A surface rich in lysine and arginine poses a chemical problem: a binder has to cover the nonpolar groups among them without stranding charges away from water. The target here, small ribosomal subunit protein bS18 from Candidatus Berkelbacteria, presented such a mixture across its helices and loops.

Target sequence: MRKKCIFCQHKVTAIDFKETALLGRFLSSWAKIKPARENGTCAKHQRKLKLAIKNARFMGLMPFTKG

The starting binder was a nanobody of 126 residues: QVQLQESGGGLVQAGGSLRLSCAASGNTSGILVMGWYRQAPGKERELVASILSGGNTNYADSVKGRFTISRDNAKNTVYLQMNSLKPEDTAVYYCAAIDLRLLRSLYVGEDSYSYWGQGTQVTVSS

Nothing was tested at the bench, so all structures and effects on binding were computed predictions. Numbering runs sequentially along each chain and follows no antibody scheme. A script chose the replacements, and each variant was compared with the baseline, the best design up to that point.

At the start, the binder's CDR1 loop touched target I6, and CDR2 gathered around target H10. CDR3 reached from target L22 and R25 to target K3, making backbone hydrogen bonds along the way.

## Variant 1: L52F+N58D+L106M

With the starting design as the baseline, L52F+N58D+L106M raised predicted affinity. In CDR2, the larger F52 kept target H10 and exchanged I6 for F7 and V12, while D58 gained a hydrogen bond to target Q9. In CDR3, M106 covered target I6, F7, F26 and T41 as leucine had, but a backbone hydrogen bond moved from target N39 to G40. Aromatic packing and the new polar contact plausibly helped, though no replacement was isolated. All three were carried forward.

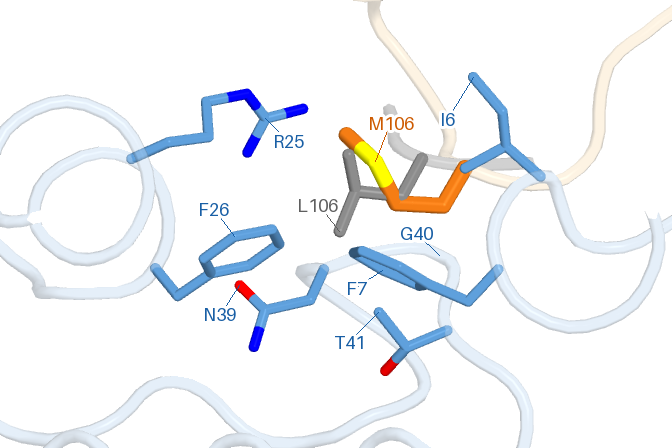
L106M is shown with the old side chain in gray, the new one in orange, and target residues, including I6, F7, F26 and T41, in blue. These views use one predicted model apiece and draw its polar contacts as dashes; only those that persist from model to model count as bonds in the text.

## Variant 2: L100V

L100V left the binder about as potent as the baseline in predicted binding. In CDR3, valine lay against target L22 and R25 just as leucine had, and binder S53 gained a hydrogen bond to target E19. Either aliphatic side chain apparently served in this pose. The replacement was not kept.

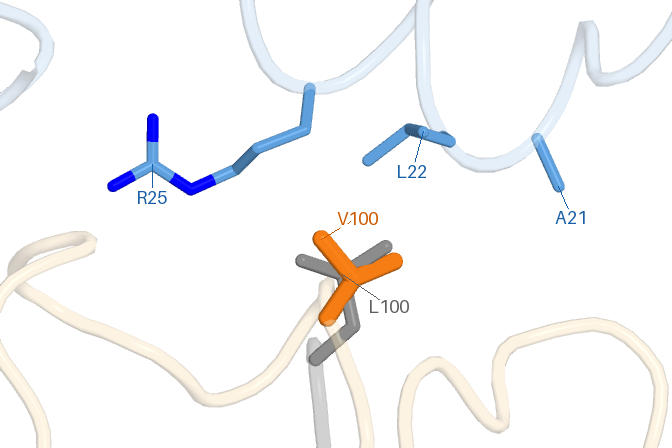
L100V is shown beside target A21, L22 and R25.

## Variant 3: S53F+D111E

With S53F+D111E, recognition of the target was expected to continue essentially unaltered. In CDR2, S53 had lacked a steady partner, whereas F53 rested on target E19 and L22. In CDR3, E111 preserved the salt bridge to target K3 and added packing against it. Extra contact thus brought no evident net benefit, and the baseline stood.

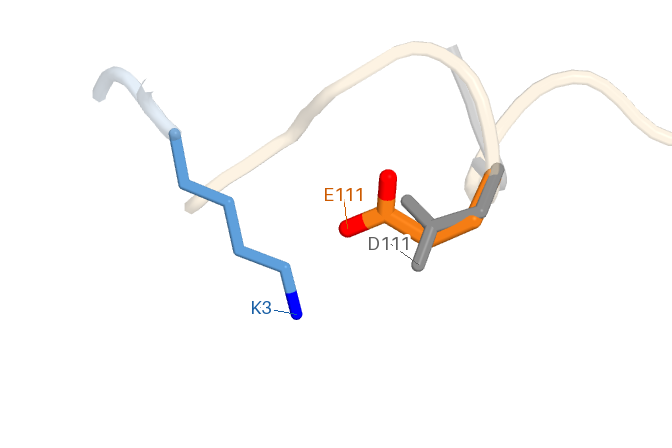
D111E is shown with target K3.

## Variant 4: M106L+Y107W

M106L+Y107W yielded a binder predicted to grip less firmly than the baseline. L106 retained methionine's packing partners, but its backbone bond returned from target G40 to N39. W107 gained target K3 and a backbone bond with G40, while giving up tyrosine's contacts with target T41 and C42. The bulkier ring may have fitted this loop poorly, although either CDR3 replacement could have been responsible. Both were dropped.

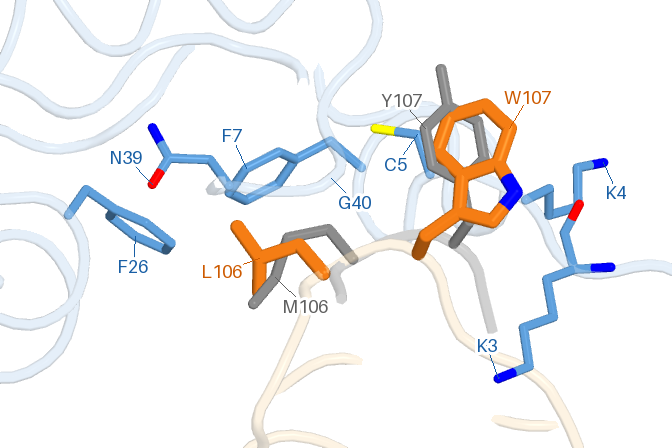
M106L+Y107W is shown among target K3, K4, C5, F7, F26, N39 and G40.

## Variant 5: S50G+I51K

Against the baseline, S50G+I51K sharply lowered predicted affinity. In CDR2, S50 had hydrogen-bonded to target H10, which I51 only grazed. The variant could not be placed reliably on the target, so its contacts were unknown. Glycine removed the bonding hydroxyl, and lysine put a charge where a nonpolar residue may have supported the fold. Neither was kept.

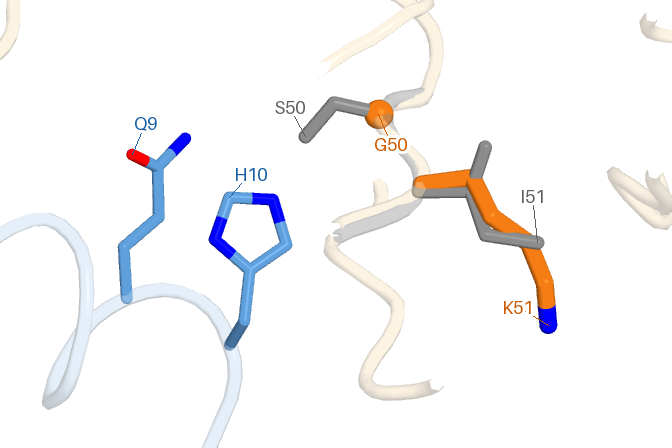
S50G+I51K is laid onto the earlier design's pose, beside target Q9 and H10.

## Variant 6: S53F+G54L

S53F+G54L rendered the binder more potent than the baseline in predicted binding. Neither CDR2 position had held a steady contact. Now F53 lay against target E19 and L22, and L54 brushed target E19. Since F53 had brought no gain alongside E111, leucine may have contributed, perhaps by shaping the loop, but it was never tried alone. The pair entered the baseline.

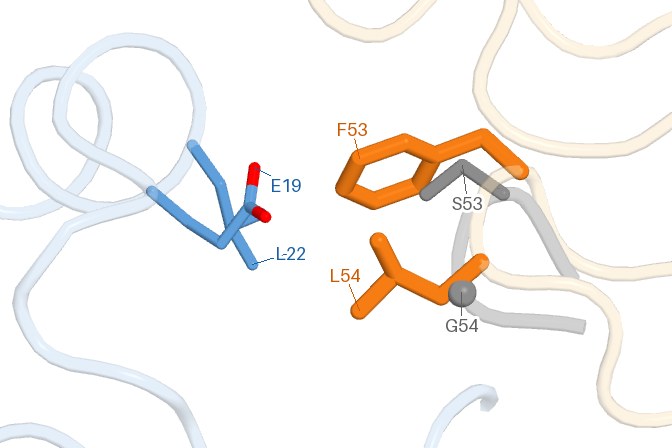
S53F+G54L is shown with target E19 and L22.

## Variant 7: L54F+L103V

With L54F+L103V, recognition was predicted to deteriorate. F54 made fuller contact than leucine, covering target E19 and L22, but V103 in CDR3 lost the backbone hydrogen bond from L103 to target R25. The binder shifted, separating its F53 from target E19 and breaking the bond between its D58 and target Q9. Those losses may have outweighed the local gain, and the variant was set aside.

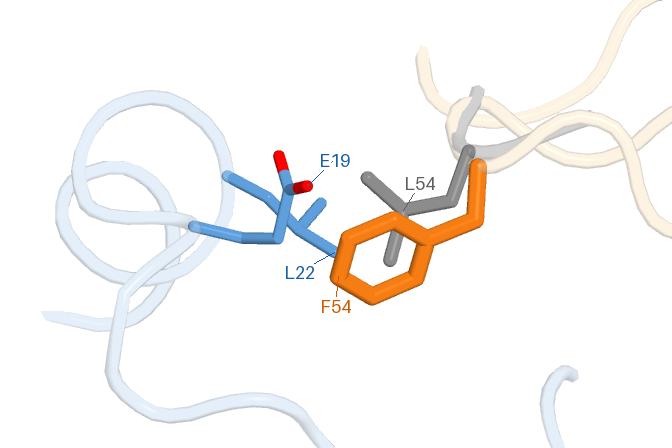
L54F is shown near target E19 and L22, with the old binder laid onto the new pose.

## Variant 8: L32N+D58G+Y107L

L32N+D58G+Y107L gave a weaker modelled grip than the baseline. In CDR1, N32 traded packing on target I6 for a hydrogen bond to E19. G58 lost the bond to target Q9, and L107 lost tyrosine's bonds to target G40 and C42. The pose moved, taking binder F53 off target E19 and L22. With all three loops altered, the cost could not be assigned to any one replacement, and none was retained.

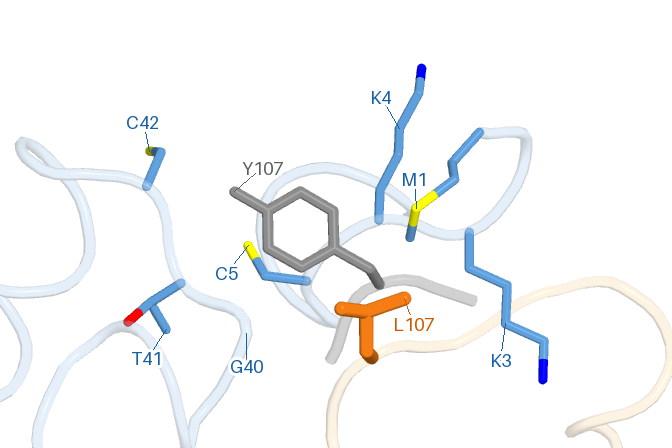
Y107L is shown with target residues including K3, K4, G40 and C42.

## Variant 9: D58E

D58E lowered computed affinity relative to the baseline. Aspartate had packed against target Q9 and hydrogen-bonded to it, whereas glutamate, longer by a methylene, formed a salt bridge with target K11 instead. A pair of flexible charged side chains pays for lost water and lost motion, so the bridge may not have repaid the contact it displaced. The binder kept D58.

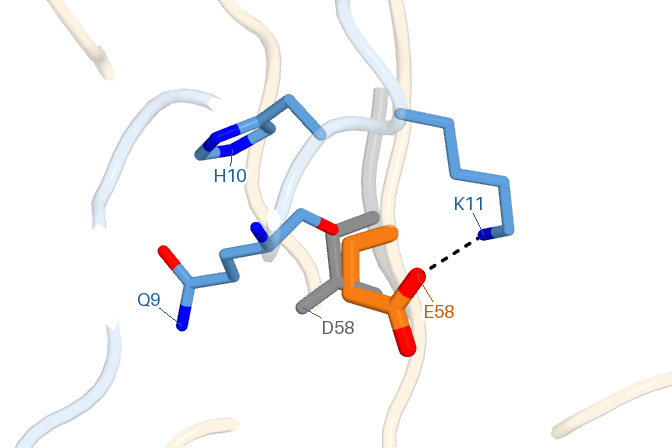
D58E is shown beside target Q9, H10 and K11.

## Variant 10: Y107E

Y107E made the binder more potent than the baseline in modelled binding. Tyrosine had spread over target K4, C5 and G40 to C42, with hydrogen bonds to G40 and C42. Glutamate simply lay along target K3 and K4, whose positive charge probably suited it, although it formed no salt bridge.

The pose also shifted. Binder S29 gained a backbone bond to target R25, binder L32 reached target F26, and binder F52 reached target L22, while the bond from binder D58 to target Q9 disappeared. The benefit may therefore have been spread across the interface. E107 was carried forward.

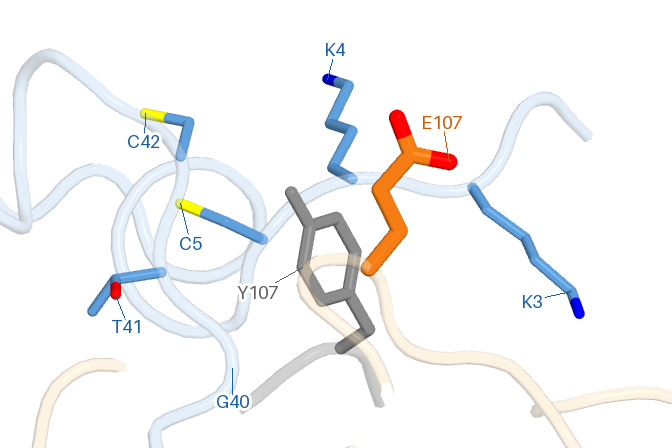
Y107E is shown among target K3, K4, C5, G40, T41 and C42.

## Variant 11: L100V

When L100V was made on this baseline, recognition was predicted to improve. Leucine had by now come to rest on target R25, F26 and N39. Valine kept R25 and F26, and binder I98 gained contact with target I6. The shorter side chain perhaps let CDR3 settle more closely. A replacement that had been neutral in variant 2 thus helped in new surroundings, and it joined the baseline.

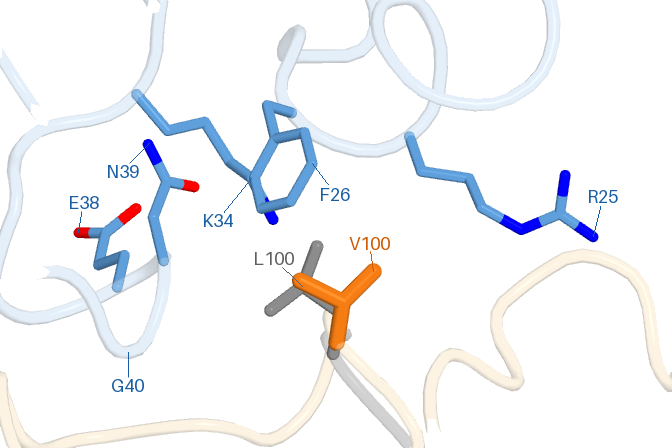
L100V is shown with target residues including R25, F26 and N39.

## Variant 12: F52Y+T57R

F52Y+T57R yielded a binder expected to grip far less firmly than the baseline. Y52 kept target F7, H10 and V12 but exchanged L22 for I6. R57, like threonine, scarcely met target H10, and the baseline's salt bridge between binder D58 and target K11 was lost. A hydroxyl in a nonpolar patch, or a positive charge near a basic surface, could explain the result. Both were discarded.

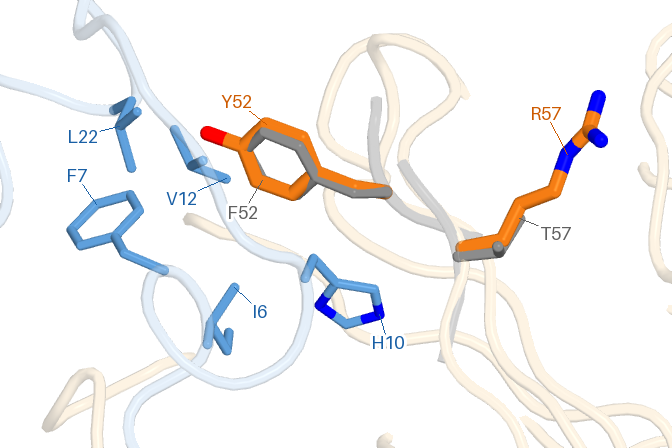
F52Y+T57R is shown with target I6, F7, H10, V12 and L22, the old binder laid onto the new pose.

## Variant 13: L103H+M106D

Compared with the baseline, L103H+M106D greatly lowered predicted affinity. L103 had leaned on target N39, while M106 had packed against target A36, R37 and C42 and made a backbone bond with T41. Both new residues made only glancing contact, and binder S105 lost its backbone bond with target G40. The more polar side chains probably favored water over this surface, though their effects were not separated. The baseline stood.

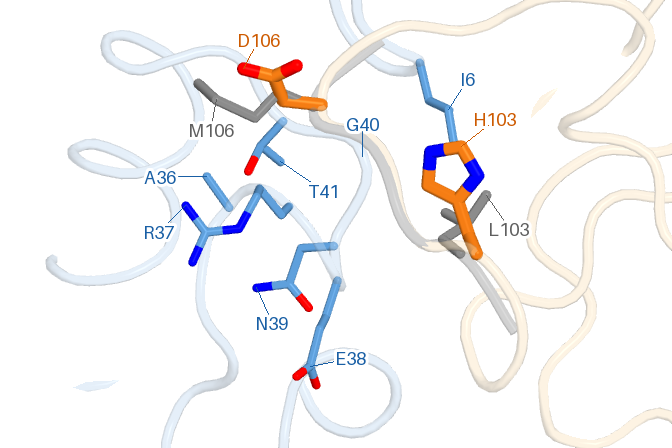
L103H+M106D is shown near target I6 and the stretch from A36 to T41.

## Variant 14: R104E

R104E rendered the binder far less potent than the baseline in computed binding. Arginine had only skimmed target R37. Glutamate made a backbone hydrogen bond with target K34, but binder S105 lost its backbone bond with target R37, and binder I98 left target I6. Reversing the charge seemingly drew CDR3 into a poorer arrangement, so an acid was not automatically useful against this basic target. R104 stayed.

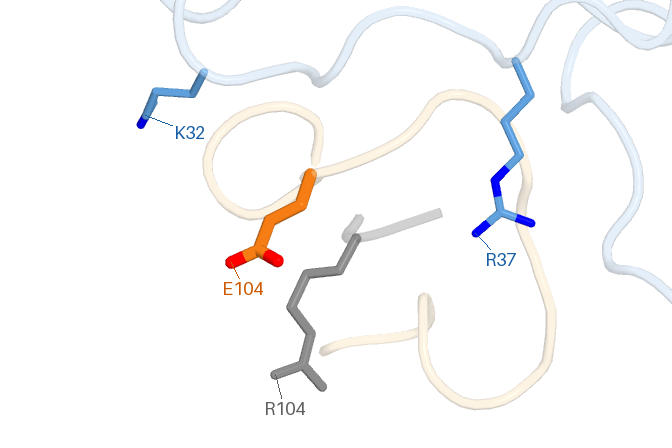
R104E is shown with target K32 and R37.

## Variant 15: F53Y+I98E

With F53Y+I98E, recognition was expected to deteriorate severely. F53 had covered target A21, L22 and R25, and I98 in CDR3 had touched target I6. No dependable pose emerged for the variant. Placing a carboxylate against isoleucine was a plausible cost, but the added hydroxyl could also have mattered. Neither replacement was adopted.

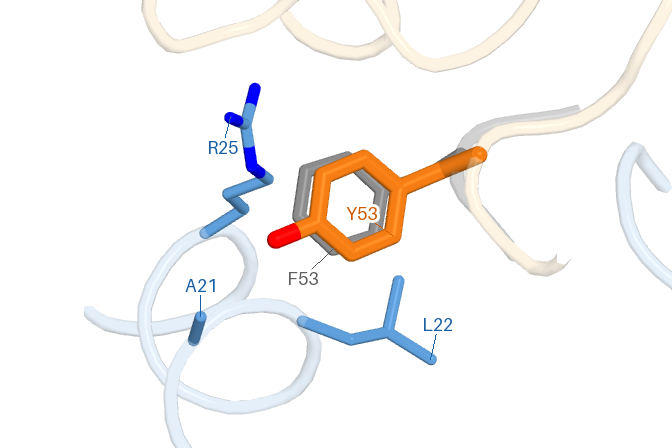
F53Y is shown beside target A21, L22 and R25.

## Variant 16: T57Y

T57Y yielded a binder predicted to grip about as firmly as the baseline. Threonine and tyrosine alike made only marginal contact with target H10, suggesting that this CDR2 position offered the ring little to cover. The binder kept T57.

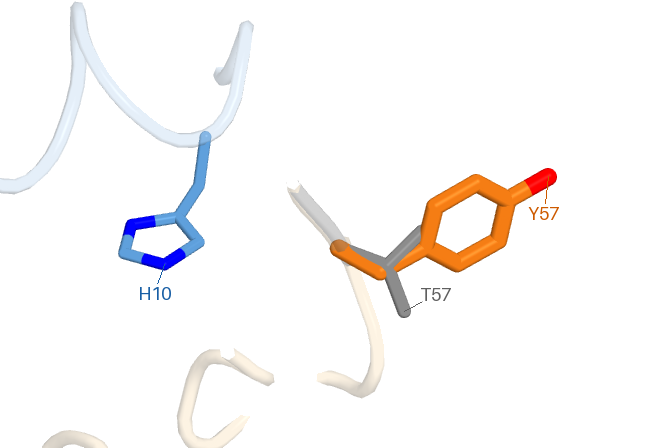
T57Y is shown with target H10.

## Variant 17: L54F

On its own, L54F lowered modelled affinity far below the baseline. Leucine by now packed against target E19 and L22, and phenylalanine met the same residues, so the contacts did not explain the loss. A rigid ring may have fitted less comfortably, which would also agree with variant 7. L54 was retained.

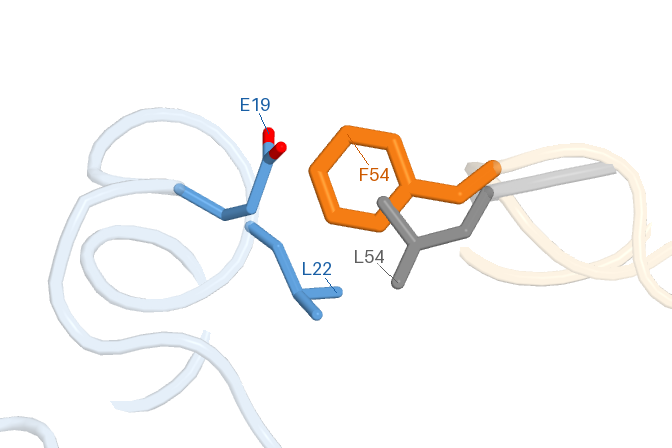
L54F is shown beside target E19 and L22.

## Variant 18: G30P+F53K+L103Q

G30P+F53K+L103Q left the binder far less potent than the baseline in predicted binding. K53 abandoned phenylalanine's packing on target A21, L22 and R25, and P30 in CDR1 had no steady partner. Q103 exchanged contact with target N39 for a backbone bond to R25. As the pose moved, binder S29 lost target R25 and binder L32 lost target F26. Lost nonpolar cover or a proline-constrained loop may have contributed. None of the replacements was kept.

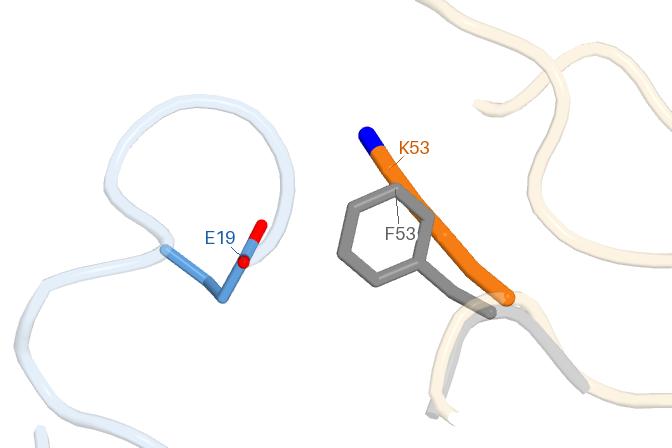
F53K is shown near target E19, with the old binder laid onto the new pose.

## The resulting design

The best design was variant 11, which carried L52F+S53F+G54L+N58D+L100V+M106 in place of L106, together with Y107E. It was predicted to bind far better than the start, with a confidently modelled interface.

Final sequence: QVQLQESGGGLVQAGGSLRLSCAASGNTSGILVMGWYRQAPGKERELVASIFFLGNTDYADSVKGRFTISRDNAKNTVYLQMNSLKPEDTAVYYCAAIDVRLLRSMEVGEDSYSYWGQGTQVTVSS

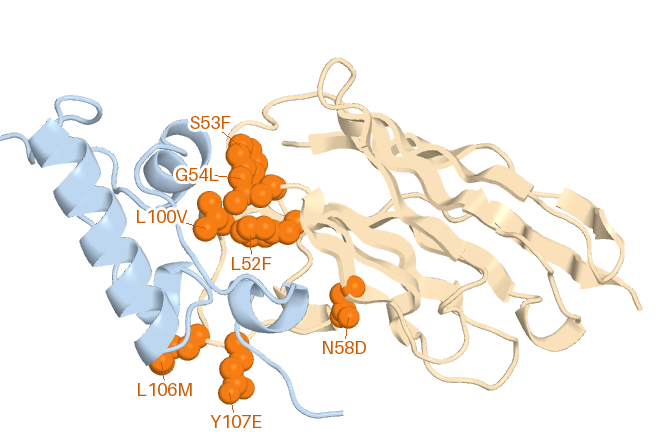
The whole final complex is shown with the target in pale blue, the binder in pale orange, and side chains that differ from the start as orange spheres.

The predictions favored nonpolar cover over the target's helices. Binder F52 lay on target F7, H10, V12 and L22, with F53 and L54 flanking that same leucine. Aliphatic residues at binder positions 32, 33 and 98 met target I6, and a compact valine at 100 met target R25 and F26. Along the target stretch from A36 to C42, the favored binder had nonpolar L103 and M106, with backbone hydrogen bonds from S105 and M106.

Polar groups were favored at particular places: binder S50 by target H10, the short acid D58 by target Q9 and K11, and acids at binder 107 and 111 by target K3. Single replacements argued against lengthening binder D58 to glutamate, enlarging L54 to phenylalanine, or reversing the charge of R104. Combined replacements suggested, less specifically, avoiding charged or polar groups at the binder's nonpolar contact positions.